# Refining an antibody Fv against a bacterial branching enzyme

The starting design was an antibody Fv modelled on a bacterial 1,4-alpha-glucan branching enzyme, of which the sequence below may be one domain. Nothing was tested in the laboratory: all structures and effects on binding are predictions.

Target: MSESAKTTTDHDTIRKWAEARKGKPASVKGTGKGEEAGLLRINFPGYAEDNLEDISWEEFFEKFEEKKLAFLYQDEKDSHFSKLVNRDK

Starting design: VH: QVQLVQSGAEVKKPGASVKVSCKAFGYTSTSYTLHWVRQAPGQGLEWVGWIRFGVGDTRYAQKFQGRVTMTRDTSISTAYMELSRLRSDDTAVYYCARLSIALDDALDSWGQGTMVTVSS VL: DIQMTQSPSSVSASVGDRVTIACQASQYIYKFLNWYQQRPGKAPQLLIYAASSLHSGVPSRFSGSGSGTDFTLTINSLQPEDFATYYCQQYVTEYWTFGGGTKLEIK

Residues are numbered sequentially along each chain. The heavy-chain loops CDR-H1 and CDR-H2 lay against a target loop running from G46 to D50. In CDR-H3, heavy-chain I101 rested on target V28, N51 and L52, while two aspartates faced the positive charges of target R41 and K83. The light chain covered target F81, K83, V85 and K89. Each variant was built from the best design so far, the incumbent, and compared with it.

## CDR-H3 and the light chain around target R41 and K83

The first variant combined heavy-chain D104F + light-chain V92F. The aspartate had formed a salt bridge with target R41, and the valine had grazed target L72, F81 and K83. In the model the pair appeared detrimental to binding, and the starting design stayed. Heavy-chain F104 lay against target L39 and R41, and light-chain F92 against target L72. The added nonpolar contact may not have repaid the lost charge pair.

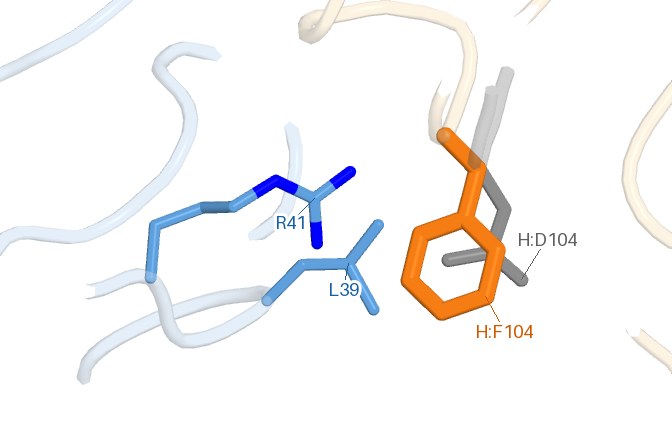
Heavy-chain D104F beside target L39 and R41, with the old side chain in gray, the new one in orange and target residues in blue. In every panel, a dashed line is a polar contact in that particular model; the text follows the consensus of the predictions, so the two can differ.

Light-chain W96Y changed a CDR-L3 residue that had no lasting contact with the target. The edit was expected to leave affinity about the same and was not kept. The tyrosine made no steady contact either, which probably explains why exchanging aromatic rings mattered little.

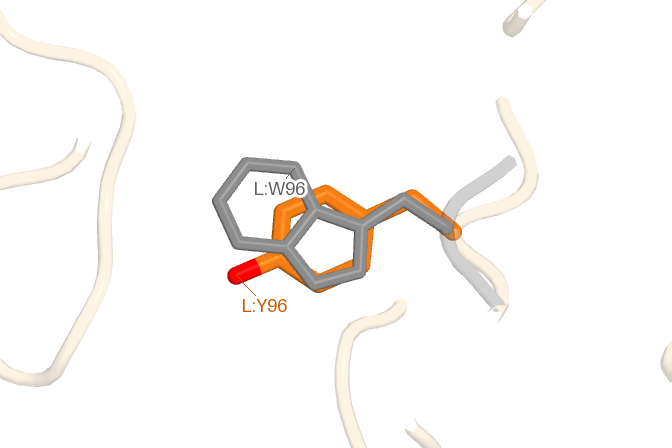
Light-chain W96Y, with no target residue near enough to draw.

Next came heavy-chain T33V + F53A + D104E with light-chain F32L. Heavy-chain T33 had hydrogen-bonded to target E49, heavy-chain F53 had no stable partner, and heavy-chain D104 had paired with target R41. Light-chain F32 had covered target K83 and V85. What these edits produced was tighter predicted binding, and the variant became the incumbent.

Heavy-chain V33 now met target Y47, light-chain L32 kept both partners of the phenylalanine, and heavy-chain E104 only brushed target R41 and L84. Heavy-chain D105 also lost its salt bridge to target R41. These contacts do not explain the gain, and no single edit can be credited.

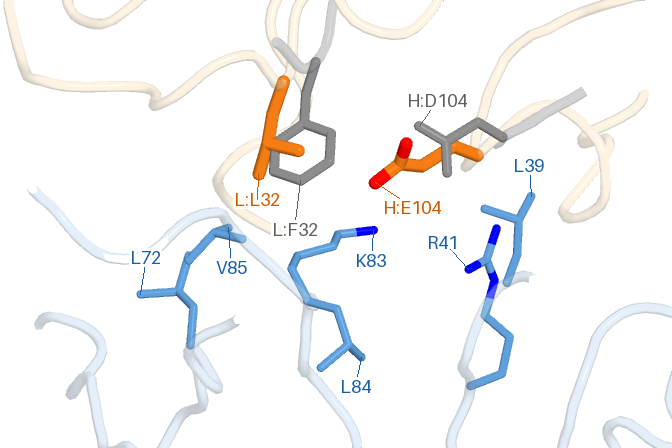
Light-chain F32L and heavy-chain D104E among target L39, R41, L72, K83, L84 and V85.

Light-chain K31T + W96Y replaced a lysine at the fringe of target N86 and the tryptophan that lacked a steady partner. When they were introduced into the incumbent, predicted binding improved, and both were carried forward. Neither new residue gained a contact. Instead, heavy-chain S29, I101 and E104 picked up target D50, V28 and L39 respectively, while heavy-chain V33 and I101 left target Y47. Removing a positive charge near a basic patch may have helped, but light-chain W96Y had been tried alone only in a different background, so the credit remains uncertain.

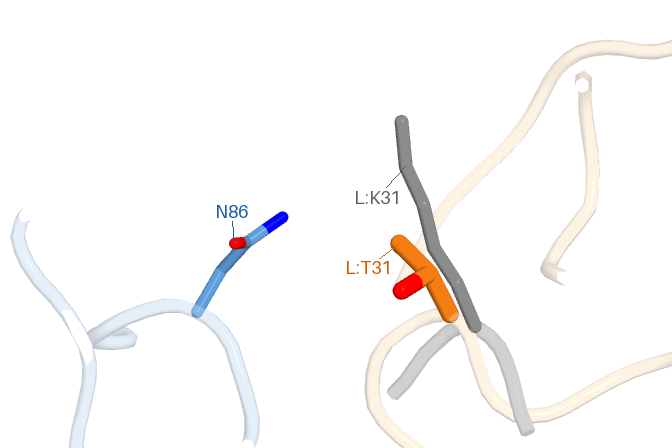
Light-chain K31T beside target N86.

Light-chain Y91D altered a CDR-L3 tyrosine that by now only skimmed target K83. After this edit the binder was predicted to bind tighter, and the variant took over as incumbent. Light-chain D91 made both a salt bridge and a backbone hydrogen bond with target K83. Because the edit came alone, the gain belongs to it, most likely through placing a short acidic side chain by the lysine's positive tip.

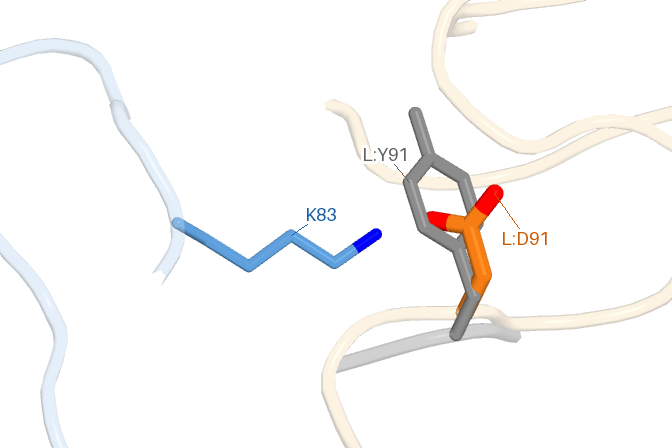
Light-chain Y91D beside target K83.

Heavy-chain E104D with light-chain T31K + L32F + D91Y restored four starting residues. In the incumbent, the glutamate had leaned on target L39, the threonine had grazed target N86, and the leucine and aspartate had both engaged target K83. This set was expected to weaken the complex greatly and was discarded. Heavy-chain D104 regained its salt bridge with target R41, and light-chain F32 covered target K83 and V85, but light-chain Y91 kept only the backbone bond to the lysine. The charge pair at target K83 may matter more than the one at R41, though four simultaneous edits cannot establish that.

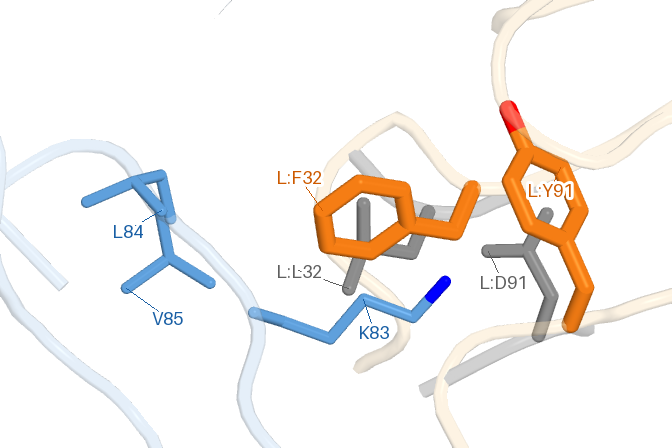
Light-chain L32F + D91Y with target K83, L84 and V85.

## Across the loops of both chains

Heavy-chain S31K was joined with light-chain T31R + L32D + D91Y. The serine had hydrogen-bonded to the backbone of target Y47 and A48. Light-chain T31 had bordered target N86, while light-chain L32 and D91 had held target K83. The combination appeared highly detrimental to modelled binding, and the incumbent stood.

Heavy-chain K31 scarcely reached the target loop, and light-chain R31 lay against target N86. Light-chain D32 formed a salt bridge with target K83, but those from light-chain D91 and heavy-chain D105 were gone. One new charge pair probably could not replace two, along with the serine's hydrogen bonds.

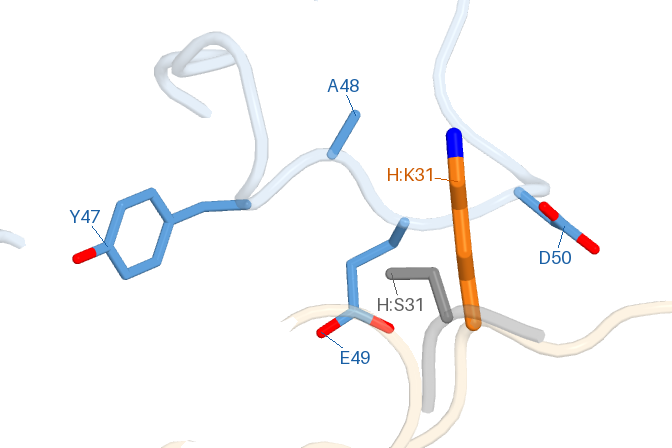
Heavy-chain S31K along target Y47, A48, E49 and D50.

Another variant carried heavy-chain R52A + V55I + A102D + E104F. The arginine had rested on target Y47, the valine on G46 and Y47, and the glutamate on L39, while the alanine had lightly touched target V28, T31 and L39. These edits were expected to lower affinity sharply and were dropped. The Fv shifted, and although heavy-chain A52 and I55 kept their partners, heavy-chain D102 and F104 made only glancing contact. Heavy-chain S31 lost its bond to target Y47. Placing a charge by nonpolar target residues and giving up target L39 are both plausible costs.

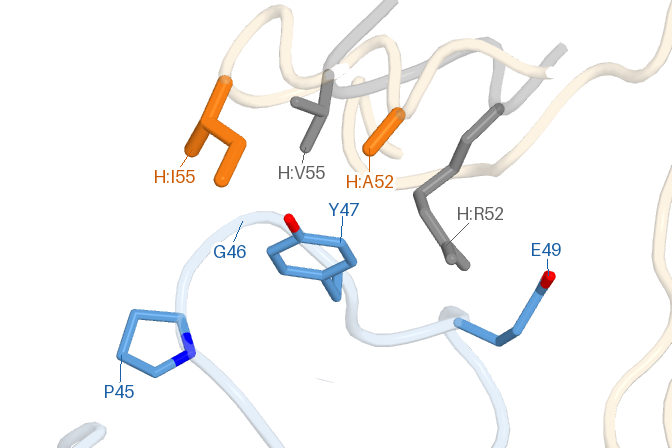
Heavy-chain R52A + V55I with target P45, G46, Y47 and E49.

Heavy-chain T28S came with light-chain Y30R + D91Y + E94L. The threonine had grazed target D50, and the three light-chain residues had contacted target V85, K83 and F81 respectively. The result was far weaker predicted binding, so none was kept. The model could not place this Fv with confidence, leaving no new contacts to interpret. Changing three light-chain contact residues at once may have removed too much support.

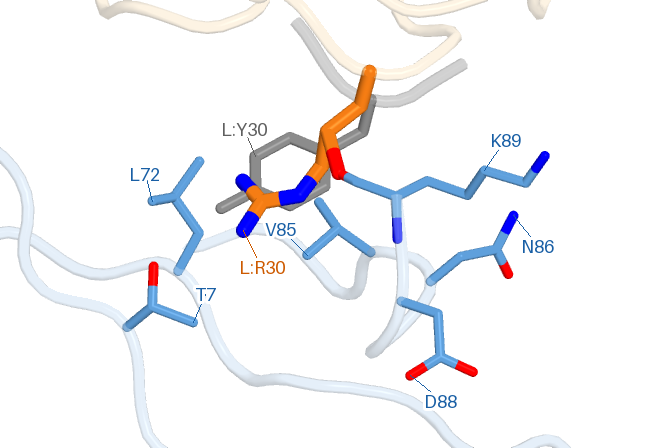
Light-chain Y30R with target T7, L72, V85, N86, D88 and K89.

## The heavy chain at the target's G46–D50 loop and nearby strands

Heavy-chain S31M exchanged only the serine that bonded to the backbone of target Y47 and A48. With methionine in its place, predicted binding declined, and the serine stayed. In a shifted pose, heavy-chain M31 lay on target G46 and Y47, and heavy-chain S29 lost its packing against target D50. Exposed backbone offers polar partners, which probably suit a small hydroxyl better than a long nonpolar side chain.

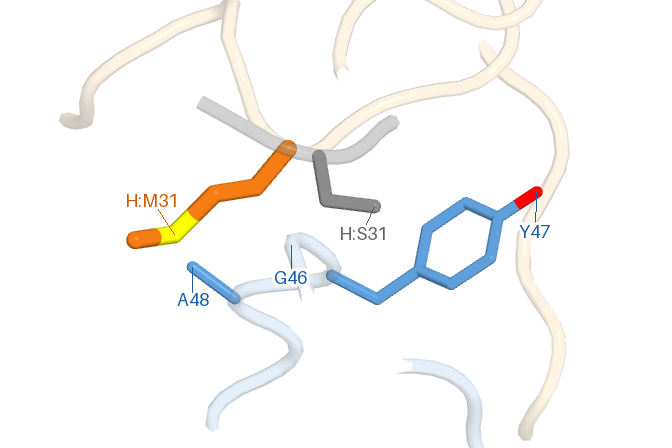
Heavy-chain S31M near target G46, Y47 and A48, with the old binder laid onto the new pose.

Heavy-chain S31Y + D105Y replaced the same serine and the aspartate that bridged target R41 and K83. After these edits the binder was predicted to bind more loosely, and the variant was set aside. The pose moved, with heavy-chain Y31 touching target G46 and bonding backbone to backbone with target A48. Heavy-chain Y105 rested against target K83 without either salt bridge. Neutral rings seem to have been poor substitutes for these compact polar groups.

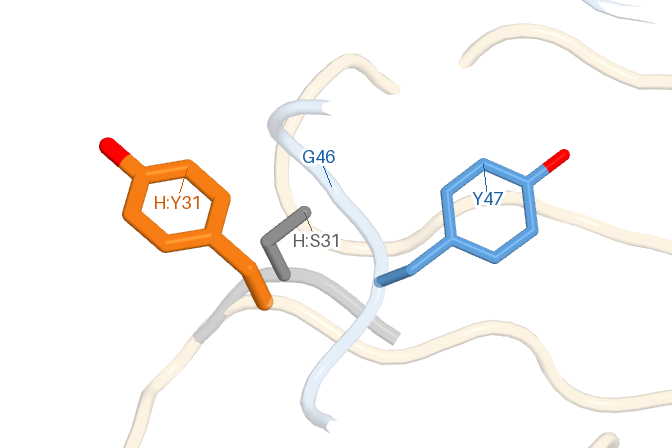
Heavy-chain S31Y near target G46 and Y47, with the old binder superimposed on the new pose.

Heavy-chain E104I changed the glutamate that lay against target L39. The edit was expected to weaken the complex substantially and was not retained. Isoleucine settled on target R41 as the Fv moved, and heavy-chain S29, S31 and V55 each lost a contact with the target loop. Even without a salt bridge, a flexible acidic residue may suit this basic neighborhood better than a hydrophobic one. Both variants with phenylalanine here had also fared worse, though alongside other edits.

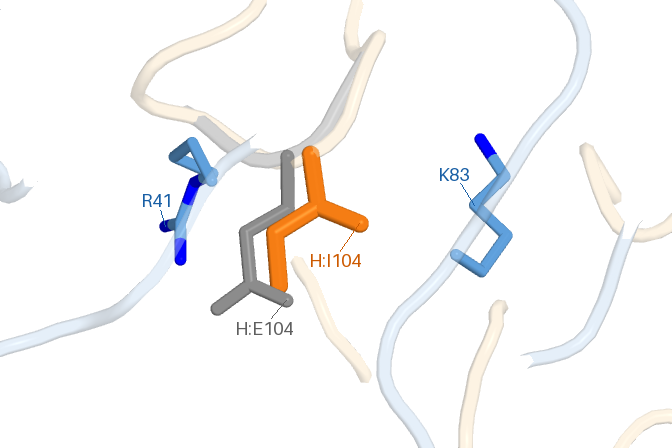
Heavy-chain E104I near target R41 and K83, with the old binder laid onto the new pose.

Heavy-chain R52N shortened the CDR-H2 residue that leaned on target Y47. It appeared detrimental to computed binding, so the arginine remained. The asparagine still touched target Y47 and added a hydrogen bond to the backbone of target G46. However, the pose shifted, and heavy-chain S29, S31 and V55 again lost contacts. The new bond probably did not cover the cost of that rearrangement.

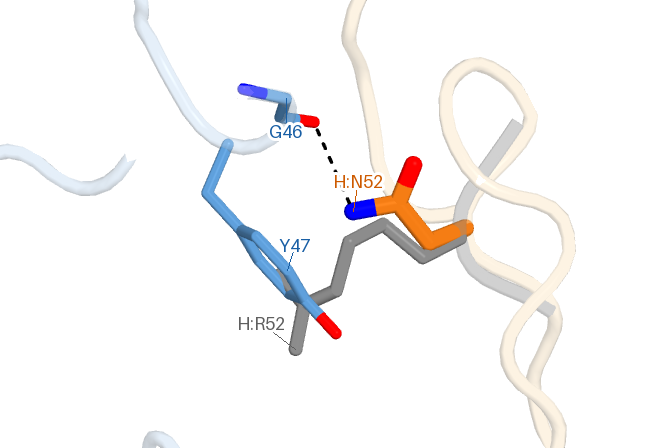
Heavy-chain R52N near target G46 and Y47, with the old binder aligned to the new pose.

Heavy-chain R52W put a large ring in place of the same arginine beside target Y47. It was expected to lower affinity and was passed over. The tryptophan met target F44 and H80 instead, in a shifted pose that lost the same three loop contacts. Since smaller and bulkier replacements both fell short, arginine's long, flexible shape may help seat the Fv on target Y47.

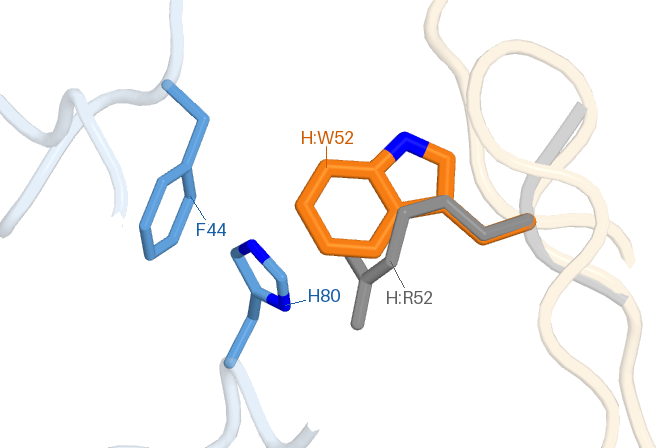
Heavy-chain R52W near target F44 and H80, with the old binder laid onto the new pose.

Heavy-chain S29I + R52N changed that arginine together with a serine hydrogen-bonded to target D50. What the pair produced was much weaker predicted binding, and the incumbent held. Heavy-chain I29 found no steady partner, and heavy-chain N52 hardly reached target Y47. The displaced Fv gained contacts with target E49 but lost packing on target V28, N51 and L39. The drop exceeded that of heavy-chain R52N alone, suggesting that the serine helped anchor the loop.

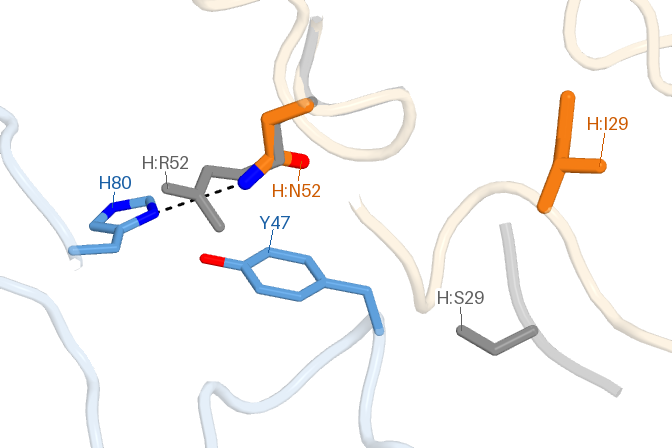
Heavy-chain S29I + R52N with target Y47 and H80, the old binder superimposed on the new pose.

## The light chain over target L72 and K83

Light-chain T31Y + D91E + V92Y + Y95V altered CDR-L1 and CDR-L3. The aspartate had made two bonds with target K83, the threonine had grazed target N86, the valine had brushed target L72 and F81, and the tyrosine had no stable contact. When these edits entered the incumbent, predicted binding declined steeply, and they were rejected.

Light-chain Y31 bonded to the backbone of target L84 and touched V85, while light-chain Y92 met target L72. Light-chain E91 kept the salt bridge but lost the backbone bond. Glutamate's extra length may have spoiled the fit, although the contacts do not readily explain so large a loss.

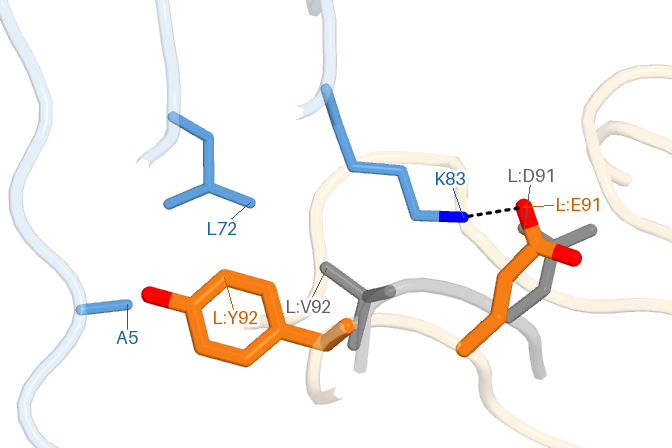
Light-chain D91E + V92Y with target A5, L72 and K83.

## The whole interface

The best design carried heavy-chain T33V + F53A + D104E and light-chain K31T + F32L + Y91D + W96Y. It was predicted to bind far better than the start, with a confidently modelled interface.

Final design: VH: QVQLVQSGAEVKKPGASVKVSCKAFGYTSTSYVLHWVRQAPGQGLEWVGWIRAGVGDTRYAQKFQGRVTMTRDTSISTAYMELSRLRSDDTAVYYCARLSIALEDALDSWGQGTMVTVSS VL: DIQMTQSPSSVSASVGDRVTIACQASQYIYTLLNWYQQRPGKAPQLLIYAASSLHSGVPSRFSGSGSGTDFTLTINSLQPEDFATYYCQQDVTEYYTFGGGTKLEIK

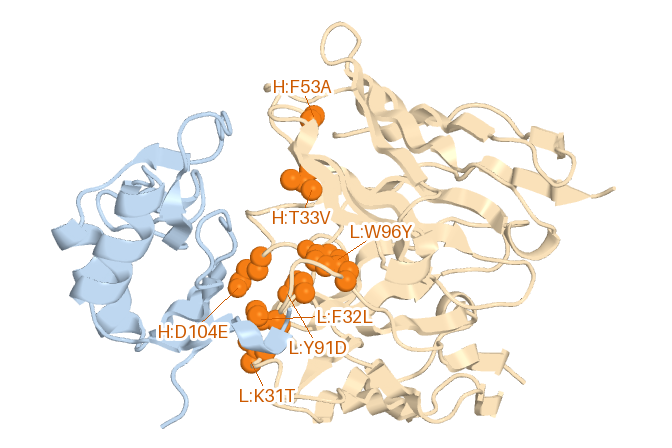
The final complex, with the target in pale blue, the binder in pale orange and side chains that differ from the start as orange spheres.

The predictions favor a binder that meets target K83 with short acidic side chains: light-chain D91, the only edit to improve predicted binding on its own, and heavy-chain D105, which also pairs with target R41. Around them, heavy-chain I101 supplies nonpolar packing on target V28 and L52, and heavy-chain E104 lies on target L39. Light-chain Y28, Y30, L32 and E94 cover target D88, V85, K83 and F81 respectively. At the target's G46–D50 loop, the predictions favor small hydrogen-bonding residues, heavy-chain S29 and S31, with heavy-chain R52 and V55 against target Y47.

They disfavor bulky residues at heavy-chain 31, hydrophobic ones at heavy-chain 104, and replacing heavy-chain R52 or light-chain D91. New contacts that come with a shifted pose also deserve caution, since every such variant was predicted to bind more weakly.